# Shaping a nanobody against a HicB-like antitoxin

The target is a bacterial protein containing a HicB-like antitoxin domain.

Target sequence: MKIEYPAIFDPADEGGYTITFSDFPEAISEGDTIEEANYNAIEVLDLTLKSRMEDNEIIPLPHSESGGNVHMIAPDVNIQAALLVKLNRGDRKFSDLARTLGTSWPAVSRLEDPKHWPSLRQLDKIAAALGKRLVLSLE

Starting nanobody, numbered sequentially along the chain: QLQLVESGGGLVQAGGSLRLSCTASGSTFRMGWFRQGPGKEREFVAVILVRSGKTYYVDSVKGRFTISRDNAKNTLYLQMNSLKSEDTAVYYCAAISSDDLSEYYWGKGTRVTVSS

Computed backbone of the complex, before any changes:
């Protein structure tokens, strides 16, 4: 599973780009260049995901979209980690995963906290407990 | 810690107008309005980018609602015209602090009821 969402970069009349996300109507920003637009798209996506997760609001599943003005945006790595755990856990209980890992359920639930920065060891262990393999890449 | 205080909600007949206000206690990077109707999820209404002054609206309110800001008073406004019964909701002010871009801050909300 890859944690990314499609953003629309529309050229603005005054120059630059307007940034919107079809999955997150509140995720609106702008940038004067493509580079700034990419940075600001990540920033607004981070804020939006963090806010929804903290308020227990619905998070749409990541999906791919193509188009001339479509840019696939990934949030910061701490939010990616929290969403990977959340979306792969599904409806399994934290207590069941905690038993498999030999730890407490609060320690497992913290892996879904968007403000938490887990260790690589923690991510590797939870991936294995979910029947998954953690694969890392730099792009 | 940024504090946001909304006011201006009330009961109004369809076709009527209301002006909502939101005063922020500190510097903001981005401010906006959200609303939550009975039994519904919170939805985006409008946002203003404080630096550029650019505004964006959900399609259902375009042409009827106007977001604006008074920088001297550090106050956000939402002028709501041609109100419809589907505009009935609790309206929340939301902002991103200039000092902490990692979190949204929310007001307690102001209630708008549109009767037919």
């Amino acid at each position: 599973m890859k944690i990314e969402y499609p953003a629309i970069f529309d050229p603005a009349d005054e120059g630059g780009y307007t940034i919107t996300f079809s999955d997150f109507p509140e995720a609106i920003s702008e940038g004067d260049t493509i580079e700034e637009a990419n940075y600001n798209a990540i920033e607004v996506l981070d804020l939006t995901l963090k806010s929804r997760m903290e308020d227990n609001e619905i998070i749409p599943l990541p999906h791919s979209e193509s188009g001339g003005n479509v840019h696939m945006i990934a949030p910061d790595v701490n939010i990616q980690a929290a969403l990977l755990v959340k979306l792969n856990r599904g409806d399994r209980k934290f207590s069941d995963l905690a038993r498999t890992l030999g730890t407490s359920w609060p320690a497992v639930s913290r892996l879904e906290d968007p403000k938490h920065w887990p260790s690589l060891r923690q991510l590797d262990k939870i991936a294995a407990a979910l029947g998954k393999r953690l694969v890392l890449s730099l792009e | 810690q940024l504090q946001l205080v909304e006011s201006g909600g009330g009961l109004v007949q369809a076709g009527g107008s209301l002006r909502l206000s939101c005063t922020a206690s500190g510097s903001t990077f981005r401010m906006g309005w959200f609303r939550q109707g009975p039994g519904k999820e919170r939805e985006f209404v409008a946002v203003i980018l404080v630096r550029s002054g650019k505004t964006y609206y959900v399609d259902s309110v375009k042409g009827r609602f106007t977001i604006s800001r008074d920088n001297a008073k550090n106050t956000l406004y939402l002028q709501m015209n041609s109100l419809k019964s589907e505009d009935t909701a609790v309206y929340y002010c939301a902002a991103i602090s200039s000092d902490d871009l990692s979190e949204y801050y929310w007001g307690k909300g102001t209630r708008v009821t549109v009767s037919s």

All structures and binding effects described here are computed, not measured.

## Round 1: L49N + S102H

Should the binder carry L49N + S102H, its affinity for the target is predicted to fall. In the starting binder, L49 rests against target E30, and S102 makes a backbone hydrogen bond with target K50. The variant has no reliable modelled pose, so neither swap can be singled out. The starting design remains the current lead.

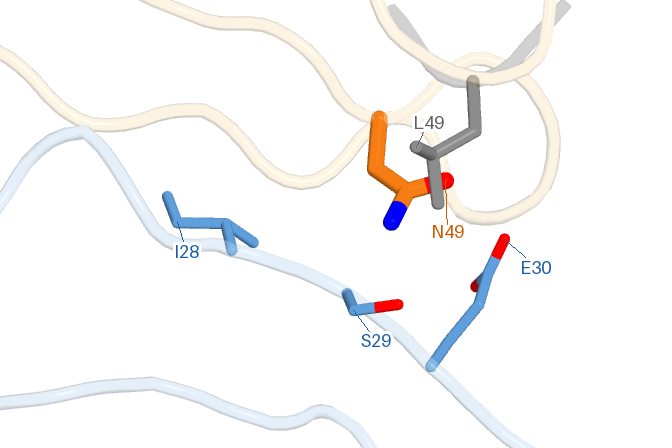
L49N beside target I28, S29 and E30, with the old side chain gray, the new one orange and target residues blue. The close-ups each come from a single predicted structure, whose polar contacts are dashed; some don't hold up in repeat predictions, and the text doesn't count them.

## Round 2: F29Y + R51K

From what the model says, F29Y + R51K likely enhances binding. Neither original residue has a steady partner. Now binder K51 forms a salt bridge with target D32, while Y29 grazes target S29, E30 and N40.

Nearby, binder L49 gains contact with target I28, and binder S52 and K54 add hydrogen bonds to target E30 and T18, respectively. The new charge pair plausibly helps, though the swaps are not tested separately. Both carry forward.

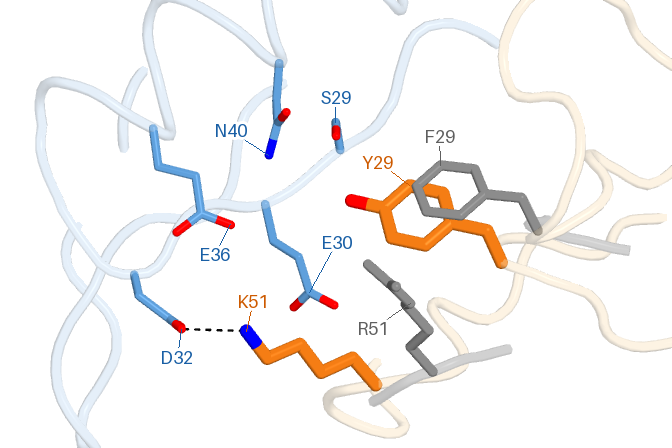
R51K and F29Y with target S29, E30, D32 and N40.

## Round 3: R30K + K51V + L101W

The R30K + K51V + L101W form is predicted to grip the target about as tightly as the current lead. Binder R30 hydrogen-bonds to target S29 and the I28 backbone, whereas K30 bonds to the backbone of target E26 and I28. Binder W101 lies against target E43, as leucine did.

Valine gives up the salt bridge to target D32, so that bridge is either dispensable or compensated here. The swaps are not kept.

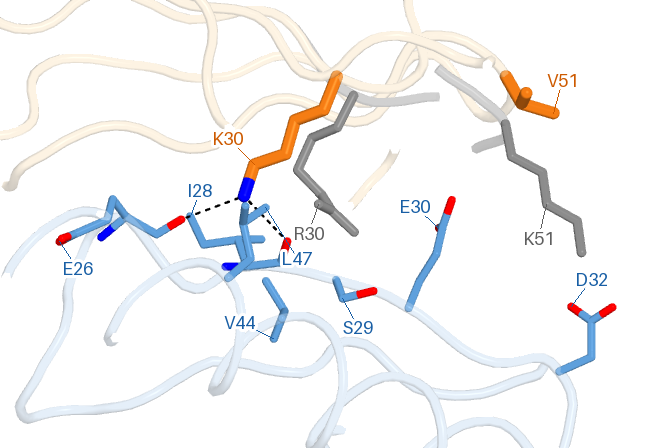
R30K and K51V with target E26, I28, S29 and D32.

## Round 4: Y29F + R30Q + Y56K

If Y29F + R30Q + Y56K is engineered into this binder, the target is expected to find it a far tighter partner. Without the hydroxyl, binder F29 settles against target S29 and E30. Binder Q30 loses arginine's bond to target S29, but keeps the one to the I28 backbone and also packs against that residue. Binder K56 trades tyrosine's contacts with target T18 and I28 for one with P25.

A closer fit along the target's I28 to E30 strand may explain the gain, but no single swap can claim it. All three carry forward.

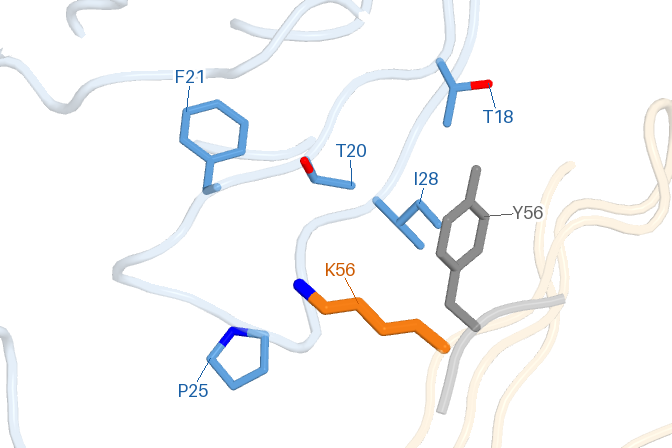
Y56K with target T18, T20, P25 and I28.

## Round 5: Y104A

It seems from the model that the Y104A variant binds about as strongly as the current lead. Binder Y104 leans on L47 and S51 in a target helix, and alanine retains only the L47 contact. The large ring apparently adds little, and the current lead stands.

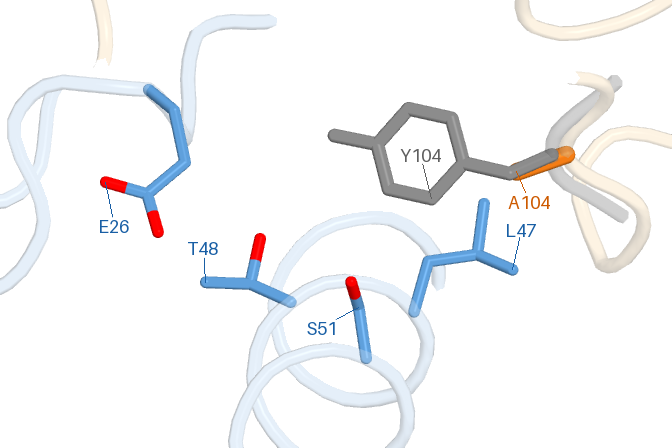
Y104A with target L47, T48 and S51.

## Round 6: I96V + Y104L

Should the binder carry I96V + Y104L, its predicted affinity holds roughly steady. The shorter V96 still reaches target L47, while binder L104 only brushes target L47 and S51. This helix again appears tolerant of smaller nonpolar side chains. Neither swap is kept.

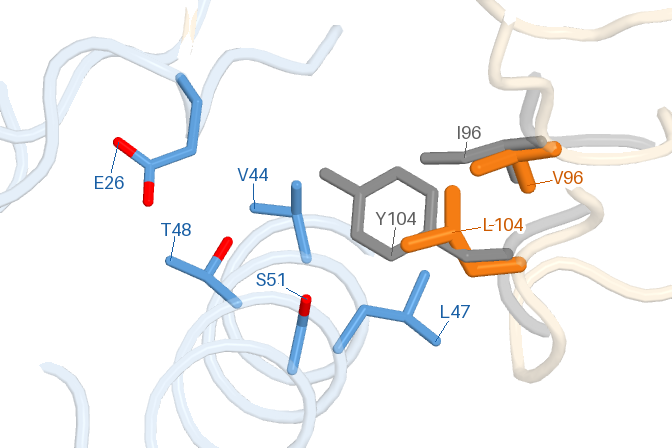
Y104L and I96V with target V44, L47 and S51.

## Round 7: L49S + K51N

From what the model says, L49S + K51N likely diminishes binding sharply. In the current lead, L49 covers target I28, S29 and E30, and K51 pairs with target D32. Serine offers little nonpolar surface and asparagine has no charge, so both interactions may suffer. No dependable pose emerges to check this, and the pair is dropped.

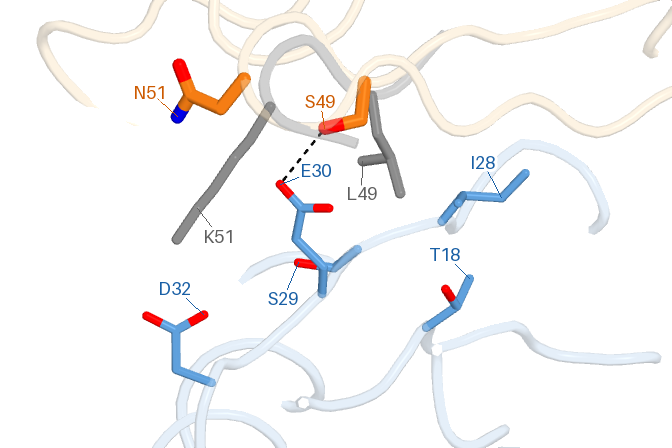
L49S and K51N with target I28, S29, E30 and D32.

## Round 8: L49G + L101K

The L49G + L101K form is predicted to grip the target less tightly. Glycine loses leucine's packing across target I28 to E30, and binder S52 loses its hydrogen bond to target E30. Binder K101 skims target N40, E43 and L47 just as leucine did. That makes the missing side chain at position 49 the likelier cause. The current lead is unchanged.

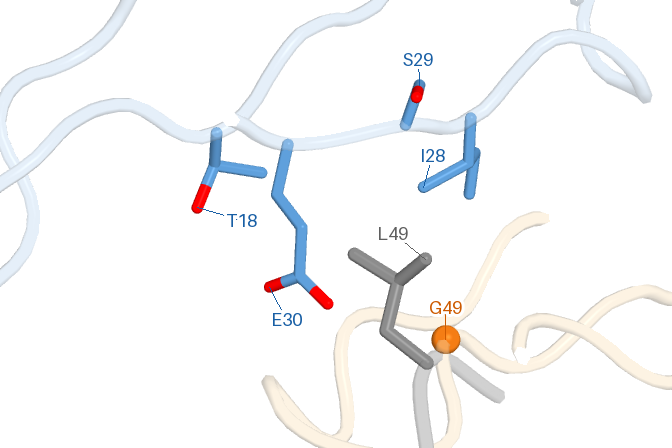
L49G with target T18, I28, S29 and E30.

## Round 9: V47W + L49S

If V47W + L49S is engineered into this binder, the target is expected to find it a far looser partner. Binder V47 and L49 both sit against target I28 in the current lead. Tryptophan may crowd that spot while serine strips away packing, but the variant's placement is too uncertain to tell. Both swaps are discarded.

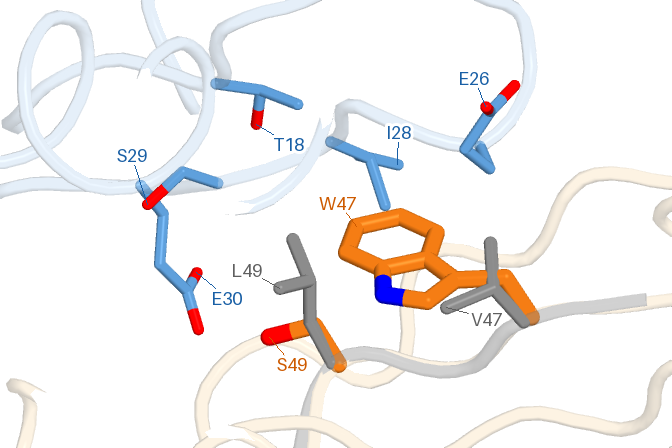
V47W and L49S laid onto the earlier design's pose, with target E26, I28, S29 and E30.

## Round 10: F29S + V47I + E103I

It seems from the model that the F29S + V47I + E103I variant binds far less strongly than the current lead. Binder I47 maintains contact with target I28, and binder position 103 stays at the fringe of target L47. Serine, however, loses the ring's hold on target S29 and E30, and binder K51 loses its bridge to target D32. These losses are the likelier explanation, and nothing carries forward.

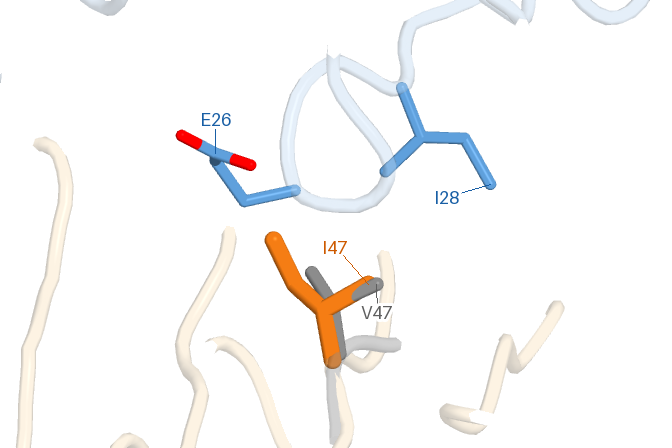
V47I with target E26 and I28.

## Round 11: F29I + V47L + S102M

Should the binder carry F29I + V47L + S102M, its affinity is predicted to fall. Binder L47 reaches target E26 as well as I28, and binder M102 rests on target E43. Yet binder I29 finds no lasting contact, and Q30 loses its bond to the target I28 backbone. Being hydrophobic may not be enough at position 29. The current lead stays.

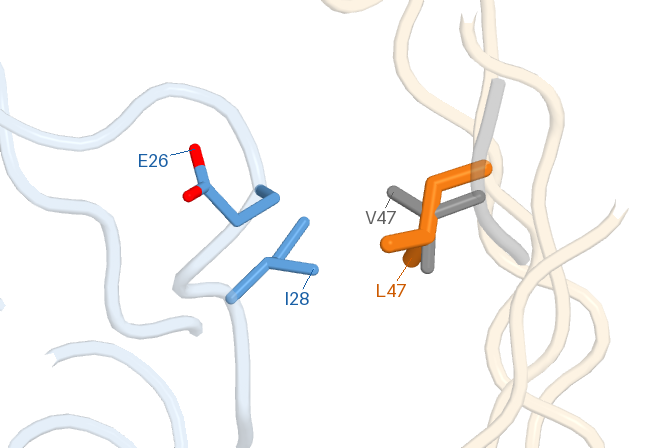
V47L with target E26 and I28.

## Round 12: F29L + K54S

From what the model says, F29L + K54S likely weakens binding greatly. Binder position 54 makes only glancing contact before and after. Leucine fails to replace phenylalanine against target S29 and E30, and binder Q30 again loses its hydrogen bond, suggesting that the ring helps position its neighbor. A salt bridge appears between binder E103 and target K115 without rescuing the variant, which is set aside.

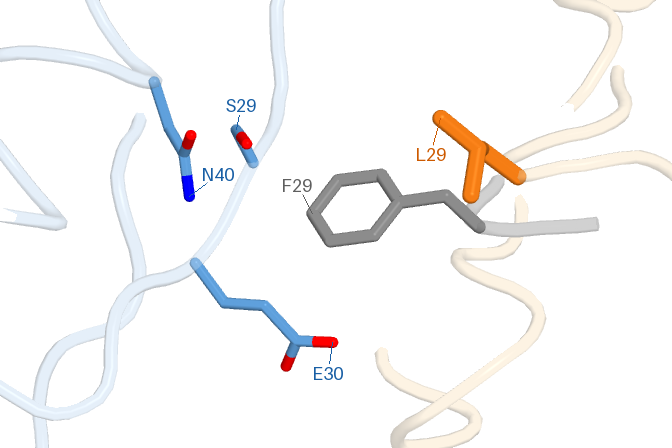
F29L with target S29, E30 and N40.

## Round 13: F29K + K54N + K56M

The F29K + K54N + K56M form is predicted to grip the target far less tightly. Each new binder residue finds a partner: K29 forms a salt bridge with target E43, N54 hydrogen-bonds to target T18, and M56 meets target T20 and I28 instead of P25. But binder F29's packing and Q30's hydrogen bond are gone, and they appear to matter more. The swaps are not kept.

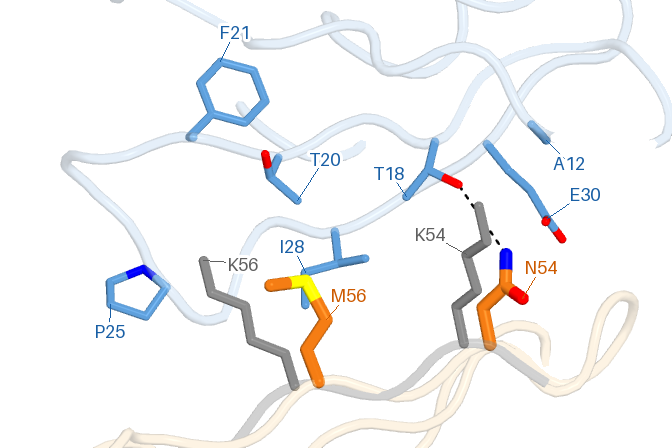
K56M and K54N with target T18, T20, P25 and I28.

## Round 14: K56F

If K56F is engineered into this binder, the target is expected to find it an essentially unchanged partner. Phenylalanine exchanges lysine's contact with target P25 for packing on target T18, T20 and I28. This lone swap suggests that a positive charge is not essential here. The current lead keeps K56.

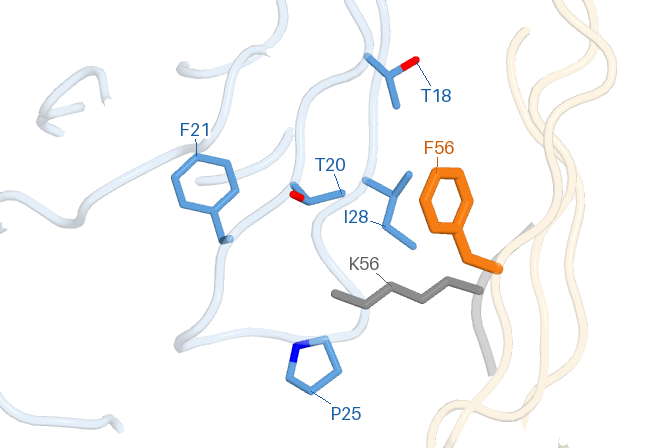
K56F with target T18, T20, P25 and I28.

## Round 15: S52A

It seems from the model that the S52A variant binds more strongly than the current lead. Binder S52 hydrogen-bonds to target E30, and alanine manages to do so through the backbone. Binder K51 gains packing against target E30, while K56 shifts from target P25 to T20. Removing the hydroxyl may let this loop sit more snugly. The swap is kept.

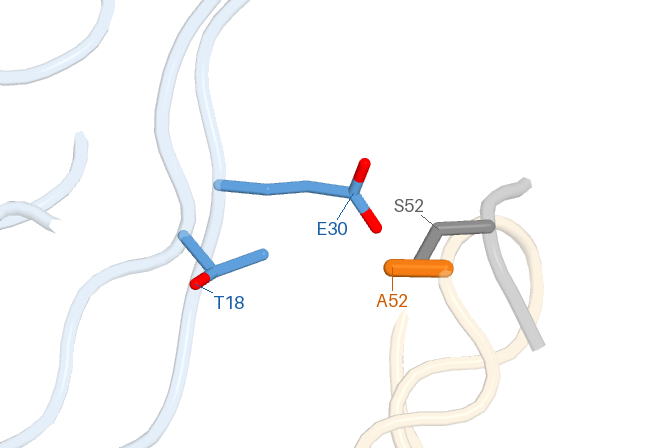
S52A with target T18 and E30.

## What this target wants

The best design comes from round 15 and is predicted to bind far better than the start. It carries R30Q + R51K + S52A + Y56K, with F29 restored.

Final sequence: QLQLVESGGGLVQAGGSLRLSCTASGSTFQMGWFRQGPGKEREFVAVILVKAGKTKYVDSVKGRFTISRDNAKNTLYLQMNSLKSEDTAVYYCAAISSDDLSEYYWGKGTRVTVSS

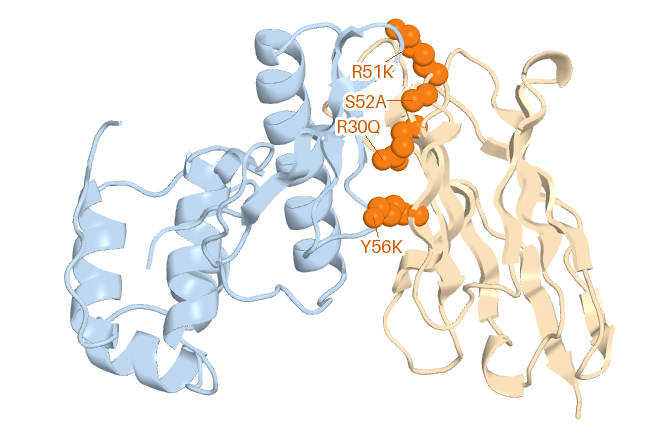
The final complex, with the target pale blue, the binder pale orange and side chains that differ from the start as orange spheres.

Above all, the predictions favor a close fit along the target's I28 to E30 strand. On the binder, that means an aromatic ring at 29, preferably phenylalanine, with leucine at 49 and a modest nonpolar side chain such as valine at 47. Glutamine at 30 bonds to the target backbone, and alanine suits 52 better than serine. Lysine at 51 complements target D32, although one variant loses it at no net cost.

Around this core, binder F34 and F44 cover the target's P25 and E26 loop, and binder R42 pairs with target D55 and E57, though none of the three is varied. Binder positions 56, 96 and 104 appear more forgiving.

The predictions argue against small or polar residues at binder position 49 and non-aromatic ones at 29, with the caveat that these swaps always come alongside others. In these models, new contacts elsewhere do not make up for losing hold of the strand.